Scientist: The target is a DUF7674 domain-containing protein from Dyadobacter: MFTQLQIINLLRNELPVLAGADCAAVSAHTFNSIHSSIHYLSACTKNTMEHRHFRAARCCFGLAEKVYREGDAMVKLLIENVFVYANVWTRSRNIPSPLPADIVPDVLYKIHLKQLNDSGC

The starting binder is: SEERKKEEAKVLREARELAEKAKKIIESKGEVSLEGKEKVANAAKNTILILIKQYPRVRKELRRFYETVYEAEAKL

Folding the sequences together gives this model.
């Protein structure tokens, strides 16, 4: 289990390496909180998908899976409601459909399916 | 059930009010420090995320209230 600060630092250190040129813009507030840090992860991941850099995208999804597994209850809610909601959608204009088979980790894809079922019930 | 729908409506009203109050504080001029605005925003966002877990049937609406607070905070 990682603390929120450990996760913020993990994201600050890893995303430049994993997303490279696809990193979203960084401001003075990007890593001020777990909220803004997870939104930044989501934005970087979306950029990798829109640019069709699928190795980078796979790495960003893997980092999101690690954050989900190691984070506290609030971090898990952020991954579910910010990251998964924004990035597991396959019908964006600039994101290919269907997604390459191994981009989205199974645990995150199952969260997406559960959210769809809850809405459809 | 009818009781669940009434509770969900109450939760949505309360979450809407919480988000709008937080937004007003965040957008205020001169009375609240940046740190105070960040604390208000984080408290509202945390509360709404907890409500999303408790009331998944209204998650879409609750998420919109979460985004209202986040978007106001992002302008700081």
């Amino acid at each position: 289990m990682f603390t929120q600060l450990q996760i913020i630092n993990l994201l600050r250190n890893e995303l430049p390496v994993l997303a490279g040129a696809d990193c979203a813009a960084v401001s003075a507030h990007t890593f001020n909180s777990i909220h803004s840090s997870i939104h930044y992860l989501s934005a970087c991941t979306k950029n990798t998908m829109e640019h069709r850099h699928f190795r980078a995208a796979r790495c960003c999804f893997g980092l999101a899976e690690k954050v989900y597994r190691e984070g506290d209850a609030m971090v898990k809610l952020l991954i579910e409601n910010v990251f998964v909601y924004a990035n597991v959608w396959t019908r964006s204009r600039n994101i290919p459909s269907p997604l390459p088979a191994d981009i989205v980790p199974d645990v995150l894809y199952k969260i997406h399916l559960k959210q769809l079922n809850d809405s459809g019930c | 059930s009818e009781e669940r729908k009434k509770e969900e409506a109450k939760v949505l009203r309360e979450a809407r009010e919480l988000a709008e109050k937080a937004k007003k504080i965040i957008e205020s001029k001169g009375e609240v420090s940046l740190e105070g605005k960040e604390k208000v925003a984080n408290a509202a966002k945390n509360t709404i995320l907890i409500l999303i877990k408790q009331y998944p049937r209204v998650r879409k609406e609750l998420r919109r209230f979460y985004e209202t607070v986040y978007e106001a905070e992002a302008k700081l």

Colleague: All structures and changes in binding described here are predictions, not measurements.

Scientist: What does E67S do, in the binder's helix 3?

Colleague: E67 has no stable contact with the target. The mutation is predicted to leave binding about the same. Serine makes no lasting contact either, and the start remains the running best.

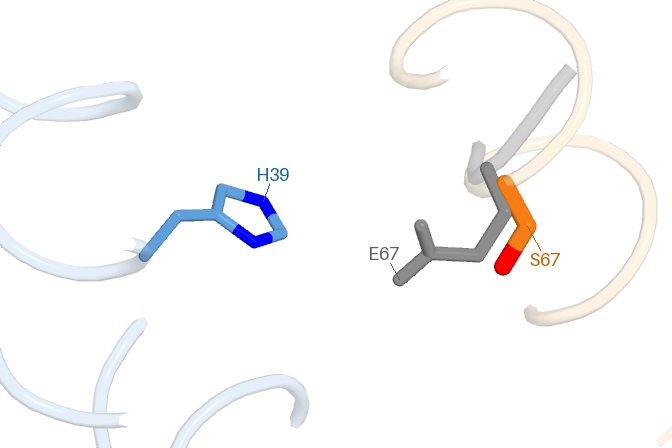
E67S near target H39, with the old side chain gray, the new one orange and target residues blue. Only one of the repeated predictions is pictured each time, with dashes for its possible hydrogen bonds; some don't hold up in repeat predictions, and the text doesn't count them.

Scientist: And N46H+R63K?

Colleague: N46, in helix 2, hydrogen-bonds to target H35 and rests against M74. R63, in helix 3, bonds to the target's N81 backbone and lies against Y85. The pair is predicted to impair binding and is dropped. The binder can no longer be placed reliably, so neither mutation can be singled out.

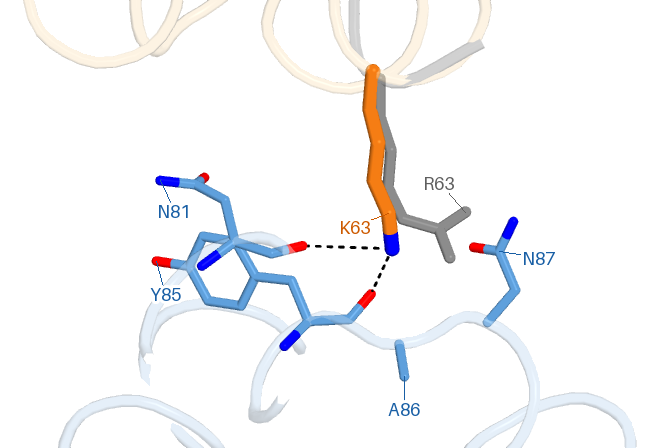
R63K with target N81, Y85, A86 and N87.

Scientist: What about N42L+R63S?

Colleague: N42, in helix 2, sits against target H35, and R63 meets target N81 and Y85. The modelled interface improves, making this the running best. L42 only grazes H35, and S63 only grazes Y85. Binder R59 now bonds to target N81 and contacts Y85, though binder Y66 loses its hydrogen bond to target H39. Serine may make room for R59, but the mutations' separate effects are unknown.

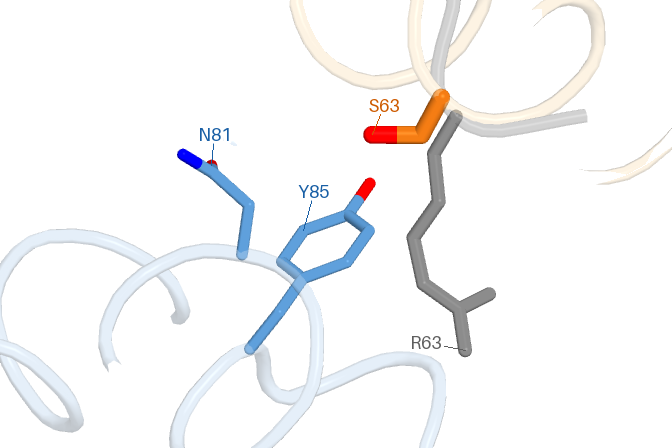
R63S with target N81 and Y85.

Scientist: How does I52P+S63H fare?

Colleague: I52, in helix 2, leans on target N81, while S63 brushes target Y85. Computed binding goes down sharply, so neither is kept. H63 bonds to the N81 backbone and contacts Y85, but P52 loses touch, and binder I50 and K53 let go of target M74 and L77. Proline lacks a backbone NH and may distort the helix.

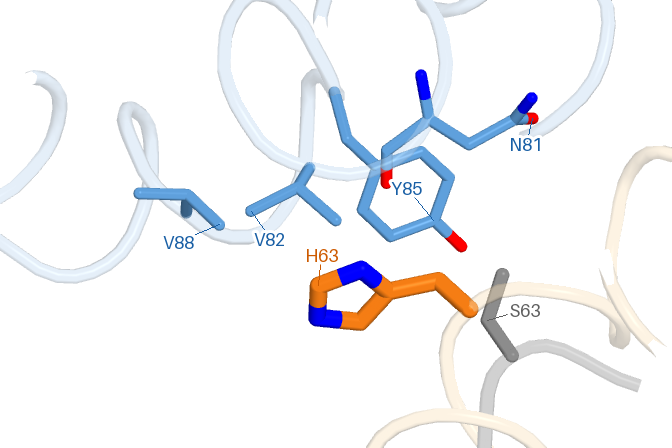
S63H with target N81, V82, Y85 and V88.

Scientist: What happens with E67M?

Colleague: In the running best, E67 just skims target H39. The mutation is predicted to improve binding greatly and is carried forward. M67 settles against H39, and binder Y66 switches from packing against that histidine to hydrogen-bonding with it. A flexible, nonpolar neighbour may help the two rings line up.

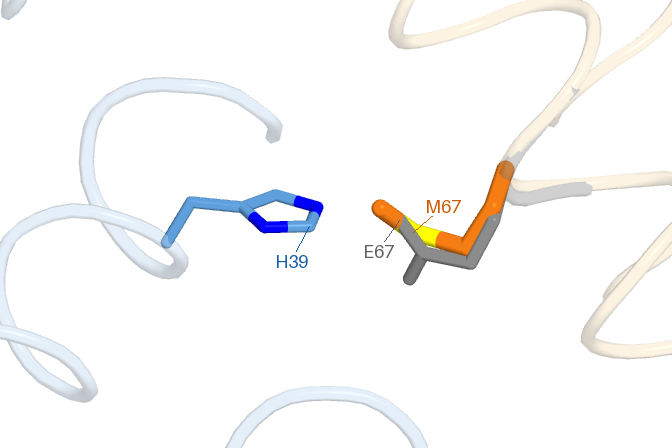
E67M with target H39.

Scientist: And I52L+L76V?

Colleague: I52 contacts target N81, and L76, the binder's last residue, makes a backbone hydrogen bond to target H29. The modelled interface deteriorates badly, and the running best stands. L52 still reaches N81, but V76 loses H29, and binder I50 loses target M74. Altered branching at 52 might shift helix 2, or the loss at the tail might be responsible.

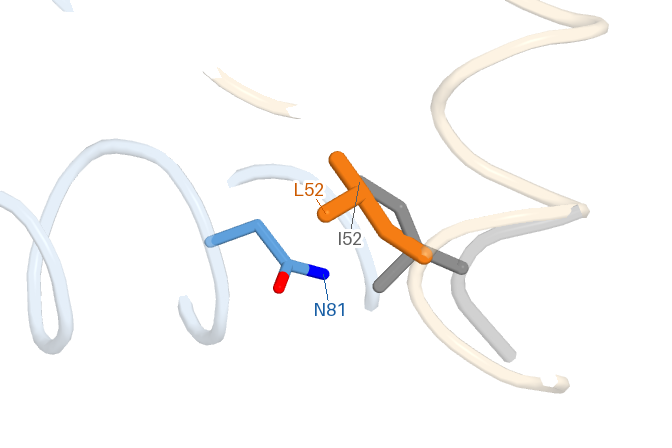
I52L with target N81.

Scientist: What does K45M+E73Y do?

Colleague: K45, in helix 2, lies against target H35, while E73, in helix 3, has no regular partner. Computed binding goes up, and both join the running best. M45 keeps the H35 contact. Y73 rests on target H29, makes a backbone hydrogen bond to it and also bonds to target S33. Binder L42 and Y70 now press against H35 too. The gain could come from engaging that target loop, enclosing H35, or both.

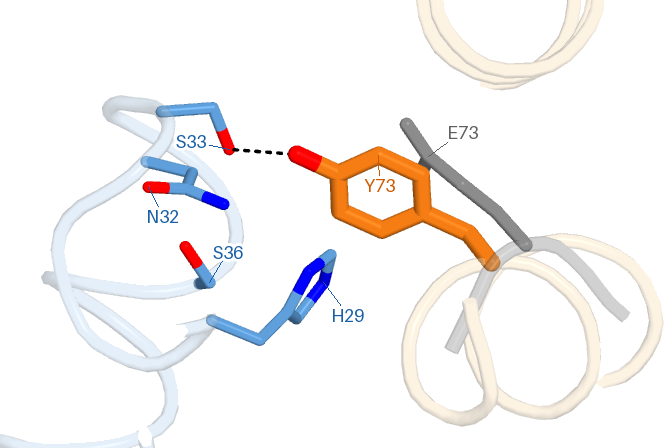
E73Y with target H29, N32, S33 and S36.

Scientist: How about E38Q+S63H?

Colleague: E38, in helix 2, lightly touches target N32, and S63 now sits against target Y85. Computed binding holds about level, so the variant is not adopted. Q38 has no stable contact, while H63 contacts Y85 and bonds to the target's N81 backbone. Histidine being tolerated here suggests that proline was the trouble in I52P+S63H.

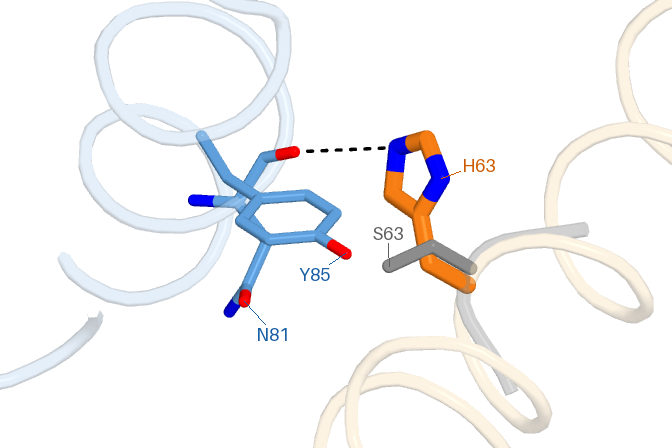
S63H with target N81 and Y85.

Scientist: And R59L?

Colleague: R59, in helix 3, hydrogen-bonds to target N81, lies along Y85 and Q115, and forms a salt bridge with D118. The mutation is predicted to be harmless, but with no real gain, R59 stays. Leucine keeps Y85 and Q115 and gives up the polar links, while binder L49 loses target N81. Packing may matter more here than charge, perhaps because water competes for those polar groups.

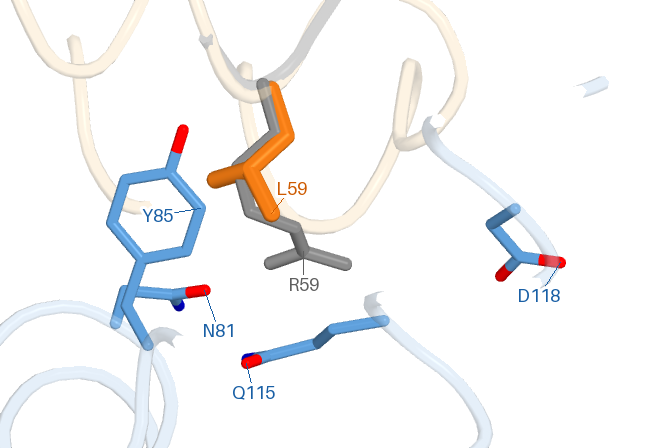
R59L with target N81, Y85, Q115 and D118.

Scientist: What about M67T?

Colleague: M67 rests against target H39. Predicted binding hardly changes, and methionine is retained. Threonine has no lasting target contact, so direct packing against H39 cannot by itself explain the earlier gain from E67M.

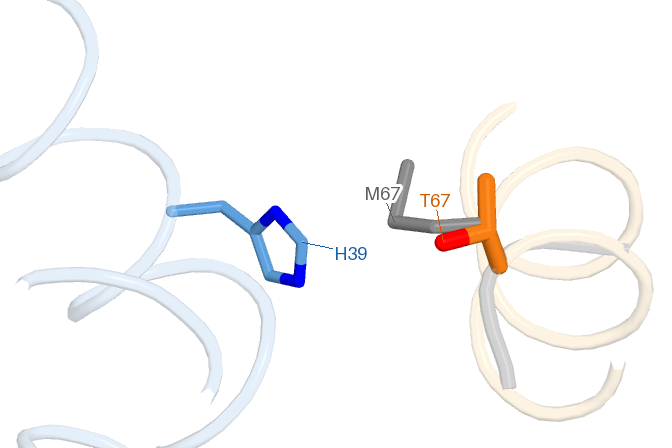
M67T with target H39.

Scientist: What comes of Y66A+Y70F?

Colleague: Both sit in helix 3. Y66 hydrogen-bonds to target H35 and H39 and nestles against H35 and V82, while Y70 covers target H35, S36 and H39. The pair is predicted to be very harmful and is discarded. No dependable bound arrangement emerges. Removing the Y66 ring and hydroxyl is a plausible cause, but Y70 loses its hydroxyl too.

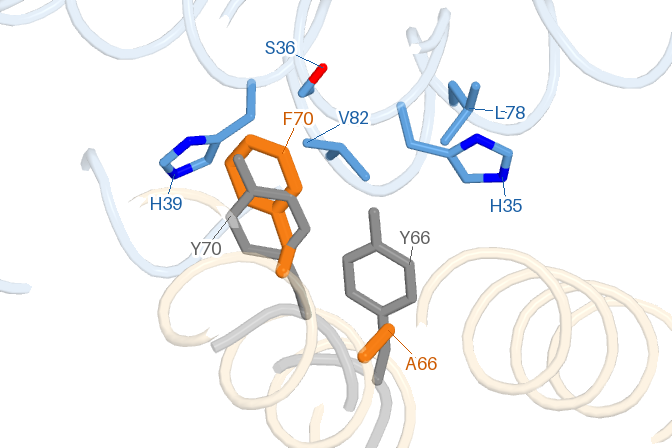
Y66A+Y70F with target H35, S36, H39, L78 and V82.

Scientist: And Y66F alone?

Colleague: Y66 has those same contacts with target H35, H39 and V82. Computed binding falls steeply, so tyrosine stays. The binder's placement is too uncertain to read new contacts. Since phenylalanine lacks only the hydroxyl, that group's bonding to the histidines is probably central.

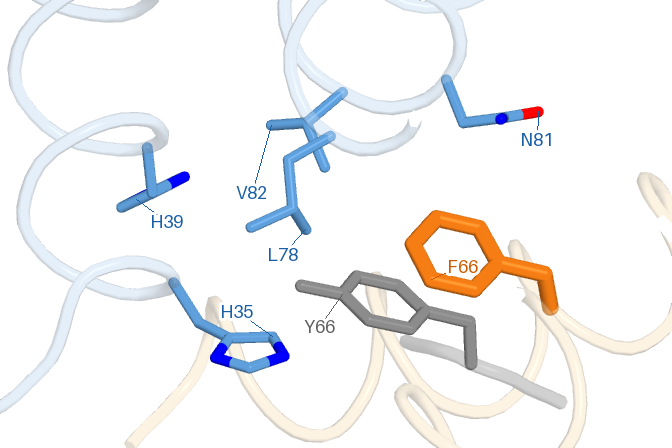
Y66F with target H35, H39, L78, N81 and V82.

Scientist: What does E7L+I48F do?

Colleague: Neither E7, in helix 1, nor I48, in helix 2, consistently touches the target. The pair is predicted to be neutral and is left out. The replacements make no stable contact either, so the added hydrophobic surface presumably has nothing on the target to cover.

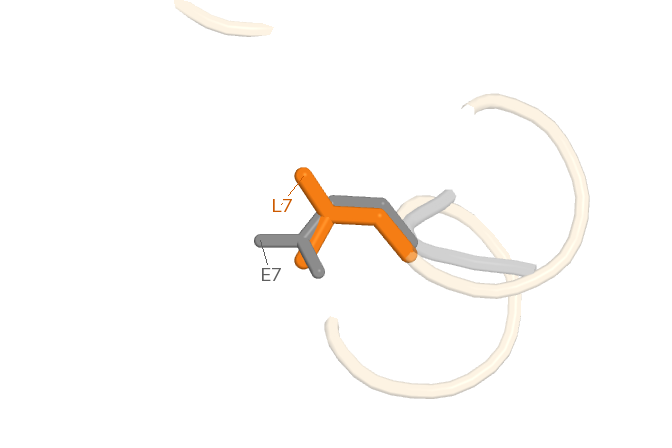
E7L, with no target residue close enough to draw.

Scientist: How does M67I compare?

Colleague: M67 again starts against target H39. The modelled interface is about as good, and the running best is unchanged. Isoleucine only brushes H39, which, like threonine, suggests that close contact there is optional.

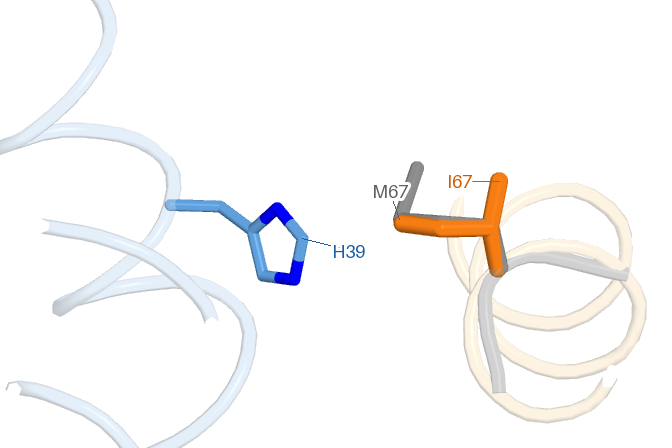
M67I with target H39.

Scientist: And Y66N+Y73H?

Colleague: Y66 engages target H35, H39 and V82, and Y73 holds target H29 and S33. This variant is predicted to impair binding severely and is set aside. It yields no trustworthy complex. Asparagine can form hydrogen bonds but is probably too short to replace Y66, and Y73H may add to the loss.

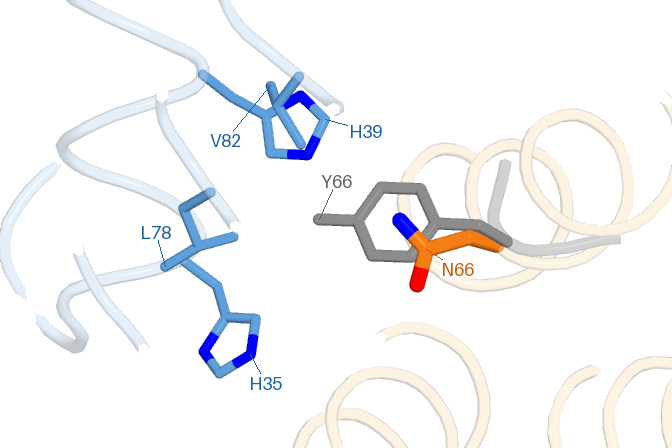
Y66N with target H35, H39, L78 and V82.

Scientist: What about R59I+M67S?

Colleague: R59 reaches target N81, Y85, Q115 and D118, and M67 contacts target H39. The modelled interface deteriorates, so neither is kept. I59 retains only Y85, S67 has no lasting contact, and binder Y70 slips off target H35. Isoleucine may fit less well than leucine did at 59, or serine may be too small and polar at 67.

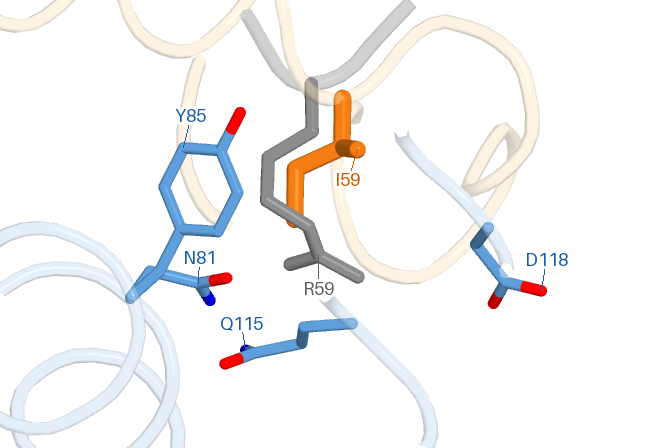
R59I with target N81, Y85, Q115 and D118.

Scientist: Which design is best overall?

Colleague: The one carrying N42L+K45M+R63S+E67M+E73Y, predicted to bind far better than the start, with a confidently modelled interface: SEERKKEEAKVLREARELAEKAKKIIESKGEVSLEGKEKVALAAMNTILILIKQYPRVRKELSRFYMTVYEAYAKL

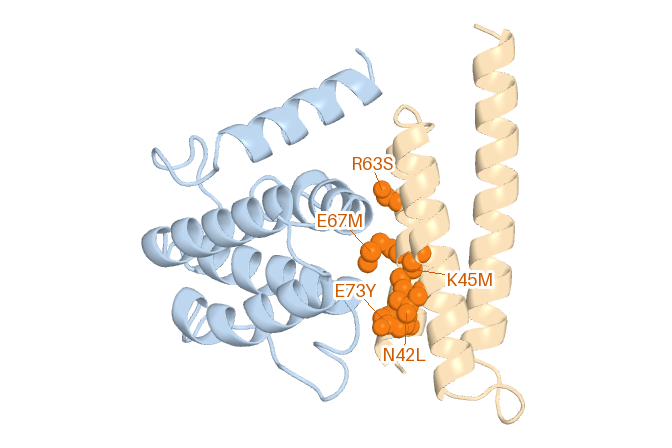
The final complex, with the target pale blue, the binder pale orange and side chains that differ from the start as orange spheres.

Scientist: So what does this target want from a binder?

Colleague: The predictions favor surrounding target H35 and H39. The clearest requirement is tyrosine at binder position 66, whose hydroxyl bonds to both. Binder L42, M45, N46 and Y70 also gather around H35, and Y73 extends to the target loop at H29 and S33, though none was changed alone. In helix 2, binder L49, I50, I52 and K53 provide mostly aliphatic packing against target M74, L77, L78 and N81.

Other binder positions allow more choice. At 67, methionine, isoleucine and threonine do similarly, whereas serine did no better than glutamate in the starting design, so some nonpolar character may help. Near target Y85, arginine or leucine serves at 59, with the salt bridge apparently dispensable, and serine or histidine serves at 63.

The predictions argue against replacing Y66, even with phenylalanine. From paired mutations only, they also advise against proline in helix 2 and suggest caution in changing binder N46, I52 or L76.